The target is the SpoIIAA-like protein of Pontibacter akesuensis.

Target sequence: MIIYHNSIITLDYNPATDILSVALPDMQAHSISEVEHCLDIIAEHIVSYDVKKLLLDSSKAVVEVGDEAYRSLILQFSRQLMKTRLQKVARIATPVASQEHRANLVAEEVHQLNPAVAYENFTGRAAALDWLLL

Starting minibinder sequence: MESALERERRERMEELKARAKELAEEAGGPEPFSGFRSPKEFVREHFPDAADLDEEEARELHEAVLASLARVLKERAREEAAQ

Predicted complex (target, then binder):
């Protein structure tokens, strides 16, 4: 069910499976401040709903920011999630290979900071959902 | 010991949280709460008699509504799975 919606993101929560699903839009049209605000909204709902499983759909997300800006956004988001009881994060990869290499490098940093959270990257939604349900 | 003013603020927040629980139970779904841009905007809409709350208090009350709603939805889902 949709628990939050604005012009940029939609948060879809399933209370039976405890999966919060978020499709990240094309980020080229949005400022870094708008992206940070969206990440804050996601983190706030994970806290309030005590969400254990997160699906991040990056398959249509094109992020044309520098590597350090990208890293700072993801590390800040990760620090917010450390205050939650989140257990698993499944990400659907963007089709842009260079952005996937960058994402993998930052994901390794995130895992070192919070190794209790299982993280997996997928090419499709069905496989990601199957893995979250294990 | 807290001061009389501090006790009044704490007791007010506890009363508002009891109303938050009732509001979430009556709504039974996320639709009334899904589009607000800020906690203060949320409080102004659903708790107009508490529009004087500061940013932190408004966030606390907004979170209490969402947490109560999440509890209702999760309990319903668990009951359905047990049948």
């Amino acid at each position: 069910m949709i628990i939050y919606h604005n012009s940029i993101i939609t948060l879809d929560y399933n209370p039976a499976t405890d999966i919060l699903s978020v499709a990240l839009p094309d980020m080229q049209a949005h400022s870094i401040s708008e992206v940070e605000h969206c990440l804050d909204i996601i983190a706030e709902h994970i806290v309030s709903y005590d969400v254990k499983k997160l699906l991040l759909d990056s398959s249509k997300a094109v992020v044309e920011v520098g590597d350090e800006a990208y890293r700072s956004l993801i590390l800040q988001f990760s620090r917010q999630l450390m205050k939650t009881r989140l257990q698993k994060v499944a990400r659907i990869a963007t089709p842009v290979a260079s952005q996937e290499h960058r994402a993998n490098l930052v994901a390794e940093e995130v895992h070192q900071l919070n190794p209790a959270v299982a993280y997996e990257n997928f090419t499709g939604r069905a496989a990601a959902l199957d893995w979250l349900l294990l | 010991m807290e001061s009389a003013l501090e006790r009044e603020r704490r007791e007010r927040m506890e009363e508002l949280k009891a109303r938050a629980k009732e509001l979430a139970e009556e709504a039974g779904g996320p639709e009334p709460f899904s589009g607000f841009r800020s906690p203060k905007e949320f409080v102004r809409e659903h708790f107009p008699d508490a529009a004087d709350l500061d940013e932190e208090e408004a966030r606390e009350l907004h979170e209490a509504v969402l947490a109560s709603l999440a509890r209702v939805l999760k309990e319903r889902a668990r009951e359905e799975a047990a049948q």

All structures and binding effects described here are computed, not measured.

Step 1. Given S34N and A70W in the binder, the model expects binding far weaker than that of the starting design. Before the edits, loop residue S34 shares a backbone-to-backbone hydrogen bond with target H5, and A70, in helix 3, rests against target Y49. Afterward, the binder cannot be placed reliably. Tryptophan may be too large for the space alanine fills, although either edit could be responsible. Both are dropped.

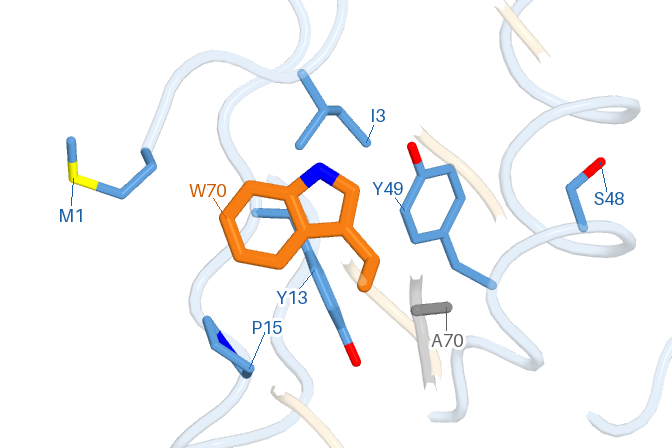
A70W is shown with target M1, I3, Y13, P15, S48 and Y49, the old side chain in gray, the new one in orange and the target residues in blue. Each close-up shows one of several predicted models, with close polar atoms joined by dashes; a bond that most other predictions lack is treated as absent in the text.

Step 2. The edits considered here are G35A and A70L, and predicted binding worsens greatly. Binder G35, in the loop, only grazes target H5, and the variant has no dependable position on the target. Leucine might crowd target Y49, or alanine might restrict a loop conformation that glycine allows. The starting design remains the best design so far.

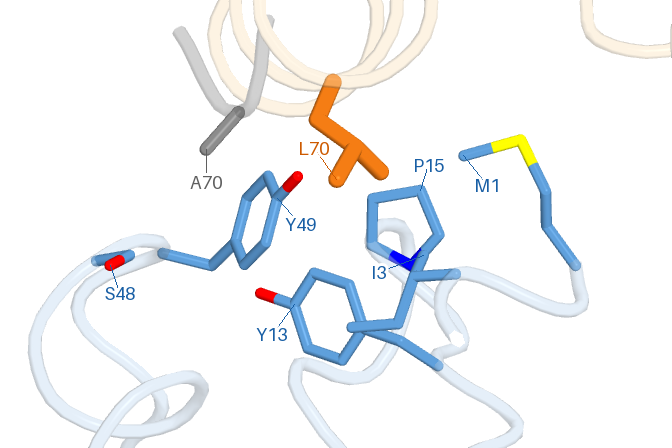
A70L is shown with target residues including Y13, S48 and Y49.

Step 3. P30E and S34P are predicted to render the binder far less potent at binding than the best design so far. Binder P30, a loop residue, lies against target M1 and I3, a nonpolar patch that probably suits glutamate poorly. Proline at position 34 removes a backbone NH and could disturb the pairing with target H5. No clear binding mode emerges, and the pair is discarded.

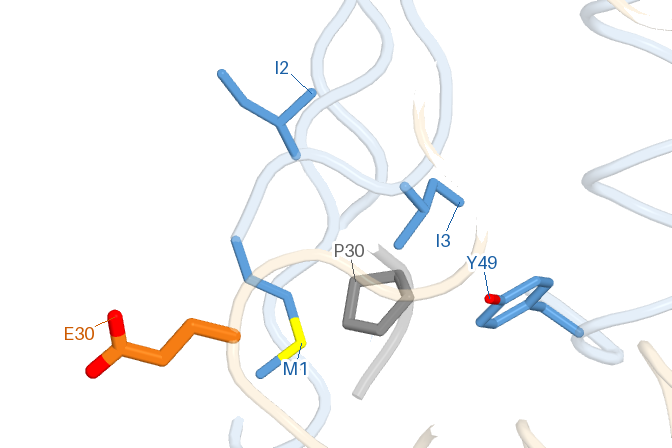
P30E is shown with target M1, I2, I3 and Y49, the variant overlaid on the earlier pose.

Step 4. For S34F and K74M, the computed result is much weaker binding. Binder K74, in helix 3, hydrogen-bonds to the backbone of target Y49 and D50 while sitting near the like-charged target K52. Methionine would relieve any repulsion, but its side chain cannot donate those bonds. With the variant's placement uncertain, this cost cannot be separated from that of a bulky ring at position 34. Neither edit is kept.

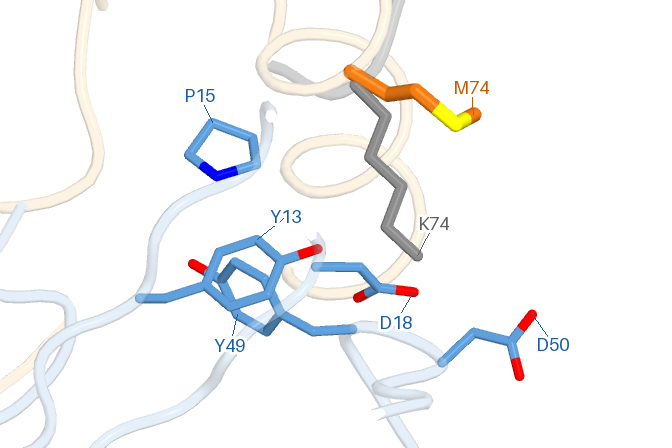
K74M is overlaid on the earlier pose, with target Y13, P15, D18, Y49 and D50.

Step 5. Given L66T and L73M, binding is expected to be sharply diminished. Both binder leucines belong to helix 3, where L66 meets target S48 and Y49, and L73 meets target M1 and P15. Threonine is shorter and more polar, and methionine more flexible, so either might loosen the fit. The model offers no trustworthy complex to distinguish them, and both leucines stay.

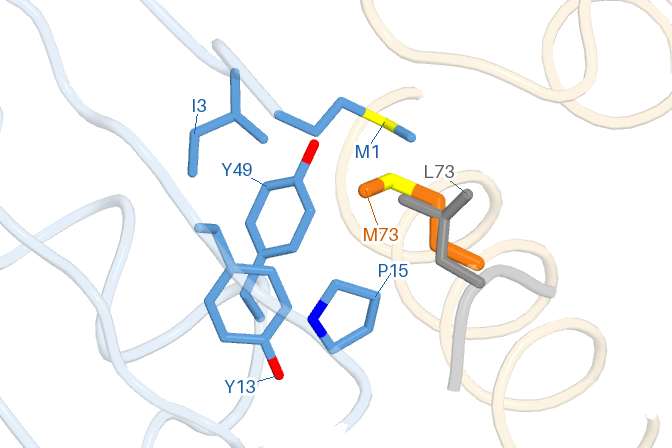
L73M is shown with target M1, I3, Y13, P15 and Y49.

Step 6. Here the edits are P30E and L73R, and modelled binding falls steeply. The original binder residues both touch target M1, flanked by target I3 and P15. Burying charges against these nonpolar side chains would probably be costly, though the variant's own contacts are unresolved. The best design so far is unchanged.

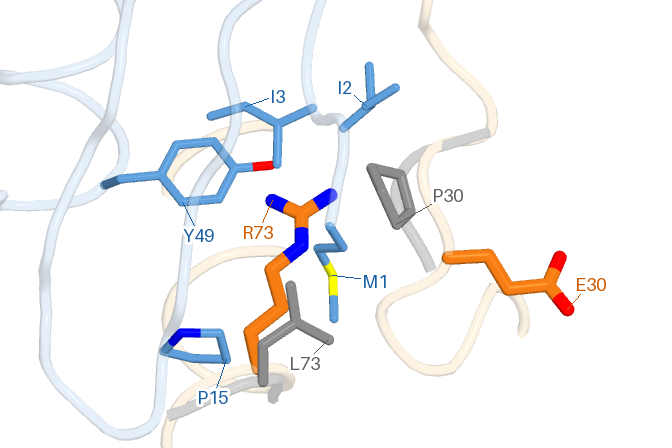
L73R and P30E are overlaid on the earlier pose, with target M1, I2, I3, P15 and Y49.

Step 7. L69F and K74N leave the binder, by prediction, much less able to bind the target. Binder L69, in helix 3, makes only glancing contact with target Y49. Asparagine can donate hydrogen bonds, but it may be too short to reach the target backbone as K74 does. The variant is not convincingly positioned, and both edits are set aside.

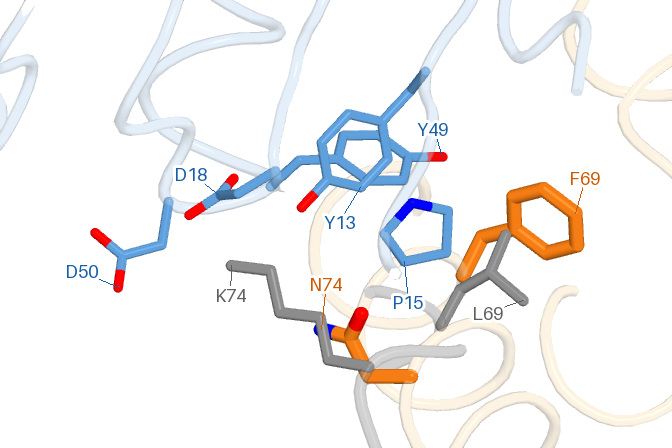
K74N and L69F are shown with target Y13, P15, D18, Y49 and D50.

Step 8. Computed for S34L and L66V is far weaker binding. Valine keeps binder position 66 nonpolar, yet it has less reach toward target S48 and Y49 and favors a helix less than leucine. The larger residue at position 34 might also unsettle the loop beside target H5. No reliable structure tests either idea, and neither edit is retained.

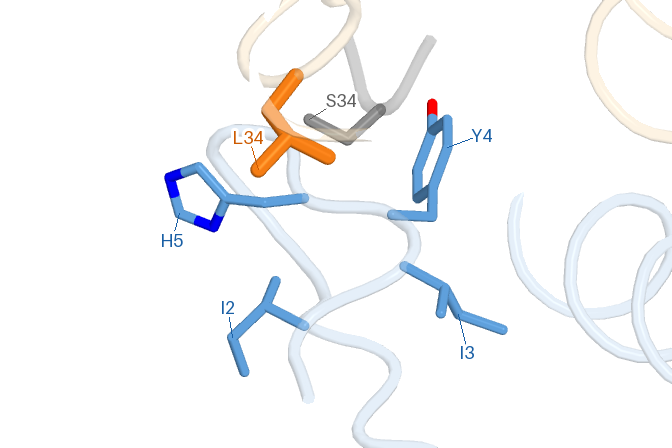
S34L is shown with target I2, I3, Y4 and H5.

Step 9. Given A70L and L73H, the model expects greatly reduced binding. One edit again adds bulk where the binder's alanine meets target Y49, while the other brings a polar ring to the contact with target M1 and P15. Either could keep helix 3 from seating closely. The bound arrangement becomes uncertain, and the pair is rejected.

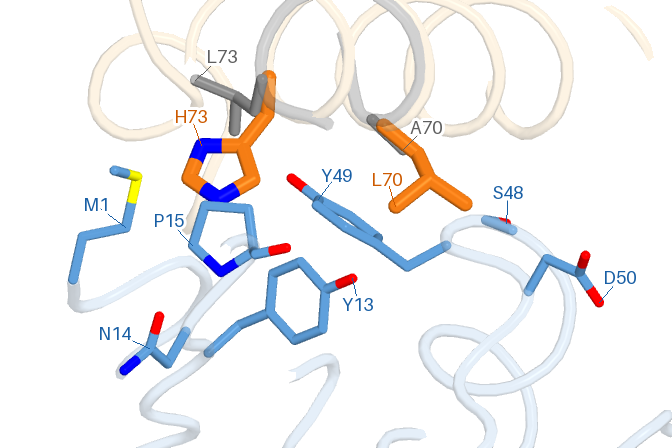
L73H and A70L are overlaid on the earlier pose, with target residues including M1, P15 and Y49.

Step 10. This step concerns P30L and L73W, with which predicted binding deteriorates markedly. Both replacements are hydrophobic, like target M1, I3 and P15, yet the model cannot settle on a complex. Nonpolar character alone therefore seems insufficient, and the rigidity of the binder's proline or the size of its leucine may also matter. Both original residues remain.

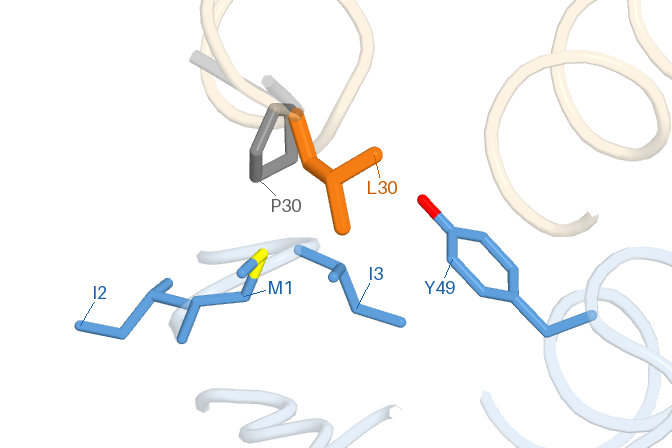
P30L is overlaid on the earlier pose, with target M1, I2, I3 and Y49.

Step 11. A27E and S34E are expected to make the binder far less potent at binding than the best design so far. Binder A27, in helix 1, has no consistent contact with the target, so suspicion falls more on position 34 and its backbone link to target H5. An effect of A27E on the fold is still possible, as the variant's binding mode is undefined. The edits are dropped.

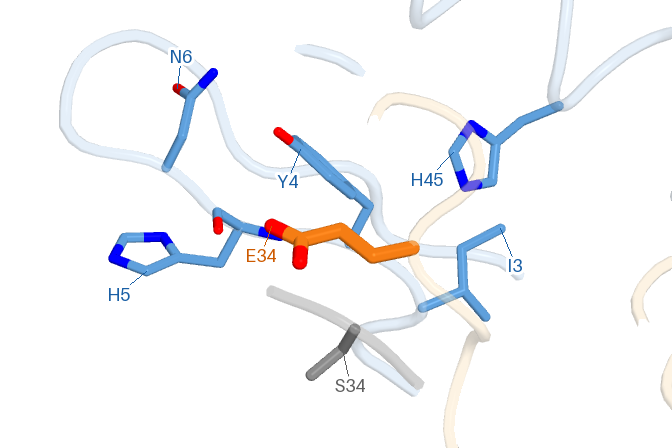
S34E is overlaid on the earlier pose, with target I3, Y4, H5, N6 and H45.

Step 12. For S34G and L66P, the calculation gives much weaker binding. Proline is likely to distort the binder's helix 3 where it meets target S48 and Y49, and glycine may make the loop too mobile beside target H5. No well-defined complex results, and neither edit goes forward.

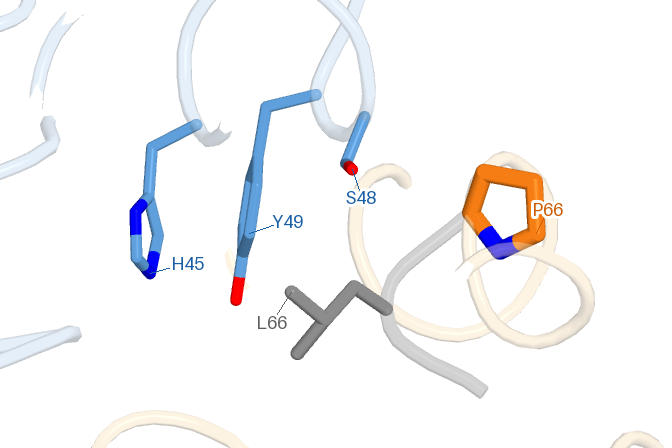
L66P is overlaid on the earlier pose, with target H45, S48 and Y49.

Step 13. Given E63L and L66I, binding is expected to be far poorer. Binder E63, in helix 3, originally just brushes target V47 and S48. In the variant the binder shifts, bringing L63 against target H37, D40 and I41, and I66 against target Y4, I41, E44 and H45. Binder P39 also reaches target H37, and binder R59 forms a salt bridge with target D40. However, binder P30 and L73 both leave target M1, and S34 trades its backbone hydrogen bond with target H5 for simple packing. The new contacts apparently do not repay these losses, and the starting design stands.

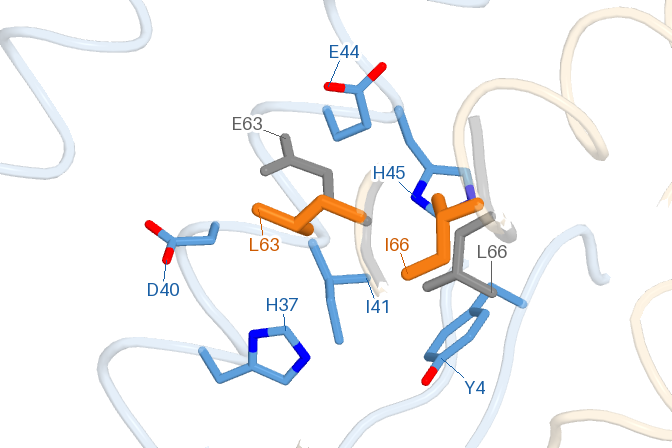
L66I and E63L are shown with target Y4, H37, D40, I41, E44 and H45, the old binder overlaid on the new pose.

Step 14. The edits examined here are E11R and S34G, and predicted binding worsens severely. Binder E11, in helix 1, makes no lasting target contact, and the variant cannot be located with confidence. Although S34 bonds to target H5 through its backbone, serine may help hold that backbone in shape. This would fit the results with both smaller and larger replacements, but none is tested alone. Both edits are discarded.

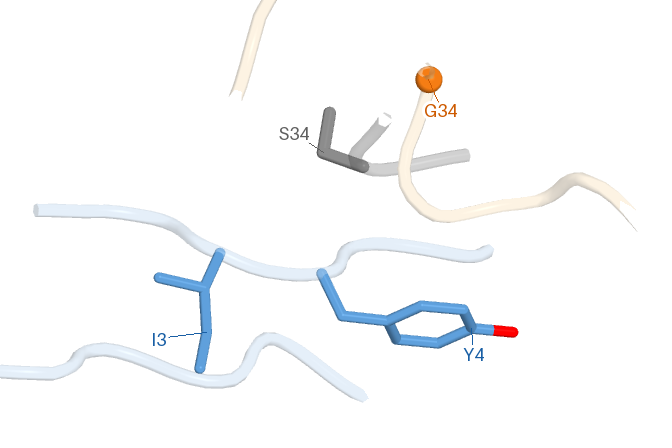
S34G is shown with target I3 and Y4.

Step 15. A4E and V72I are predicted to render the binder more potent at binding than the best design so far. Neither binder position 4, in helix 1, nor position 72, in helix 3, contacts the target steadily before or after, so the contacts do not explain the gain. An indirect effect on the binder's fold is conceivable. Both edits are carried forward.

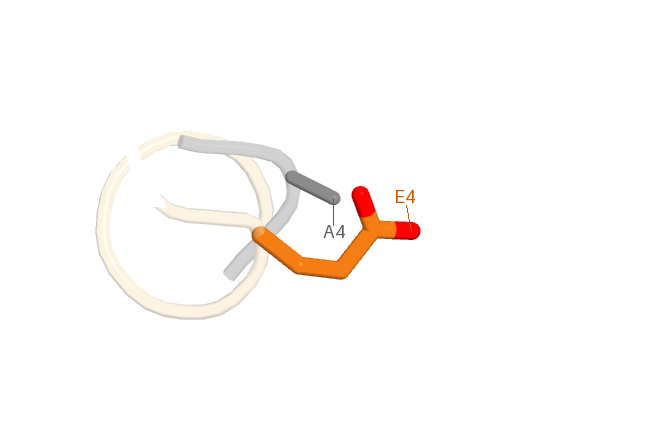
A4E is shown, with no target residue near enough to be drawn.

Step 16. Computed for F36Y and K74N is much weaker binding. In the best design so far, the backbone of binder loop residue F36 hydrogen-bonds to target Y4, while K74 lies along target Y13 and bonds to the backbone of target Y49. The variant sits differently, with Y36 against target Q87 and N74 touching target F122 and bonding to the backbone of target N121 and T123. The move suggests that the original site has lost an anchor, possibly the long lysine. Neither edit is kept.

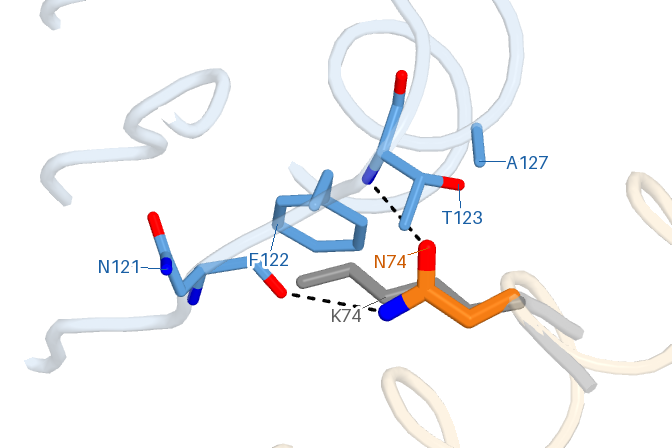
K74N is shown with target N121, F122, T123 and A127, the old binder overlaid on the new pose.

Step 17. Given G35Y and L69F, the model expects diminished binding. Where binder G35 only skims target Y4 and H5, tyrosine settles against target H5 and N6. Binder F69 remains as marginal to target Y49 as leucine is, and A77, further along helix 3, loses contact with target A16. The added bulk may disturb the fit more than it helps locally. The milder loss here also hints that K74N contributes to the drop in step 7, although the designs differ elsewhere. The pair is dropped.

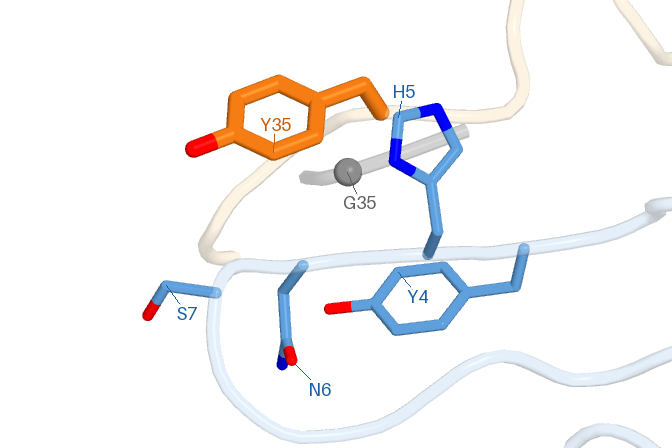
G35Y is shown with target Y4, H5, N6 and S7.

Step 18. Here the edits are H46F and E63R, and predicted binding improves. Binder position 46, in helix 2, has no stable target contact with either side chain. Whereas binder E63 scarcely reaches target S48, R63 forms a salt bridge with target E44 and rests against target V47, and binder R59 gains contact with target E44 as well. A long, positive side chain plausibly suits this acidic spot beside a nonpolar residue, though H46F may contribute indirectly. Both edits are kept.

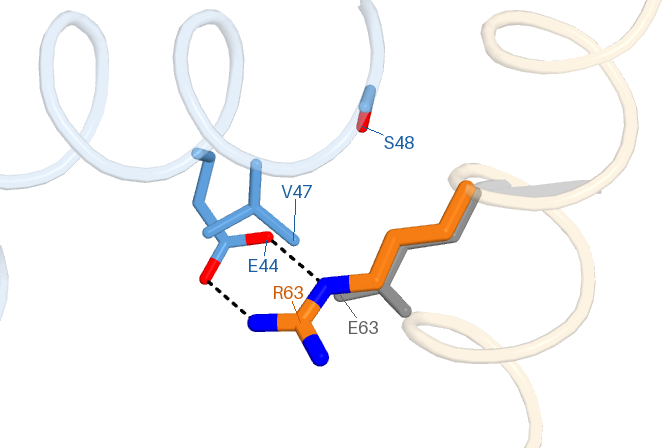
E63R is shown with target E44, V47 and S48.

The best design overall carries A4E, H46F, E63R and V72I. It is predicted to bind far better than the starting design, and its interface is modelled with confidence.

Final sequence: MESELERERRERMEELKARAKELAEEAGGPEPFSGFRSPKEFVREFFPDAADLDEEEARELHRAVLASLARILKERAREEAAQ

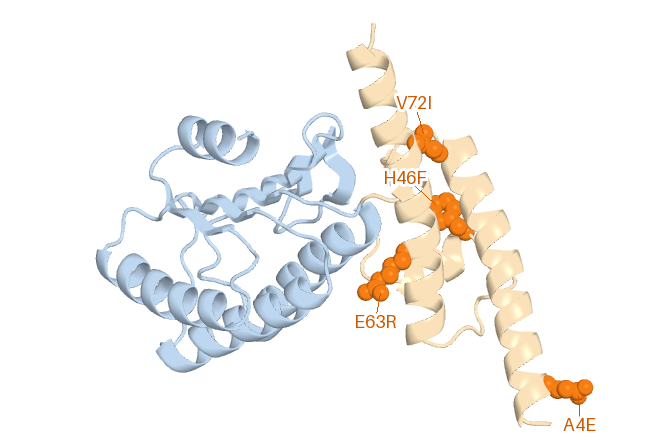
The whole final complex is shown with the target in pale blue, the binder in pale orange and the side chains that differ from the start as orange spheres.

The predictions favor a binder that holds this target with a loop and one face of helix 3. In the loop, P30 covers target M1 and I3, while the backbones of S34, F36 and R37 hydrogen-bond to target H5, Y4 and H37, respectively. On the helix, the favored pattern is leucine at 66 against target S48 and Y49, a small alanine at 70 against target Y49, leucine at 73 against target M1 and P15, and alanine at 77 against target P15 and A16. Long, basic side chains complete the interface: lysine at 74 reaches target Y13 and the backbone of target Y49 despite the nearby target K52, and arginines at 59 and 63 engage target E44.

The predictions disfavor replacing binder P30, S34 or G35, enlarging A70, exchanging L66 or L73 even for other nonpolar residues, and giving up the lysine at 74. Because every edit is tested in a pair, these preferences are inferences. Added contacts appear useful to predicted binding when the existing loop and helix contacts survive alongside them.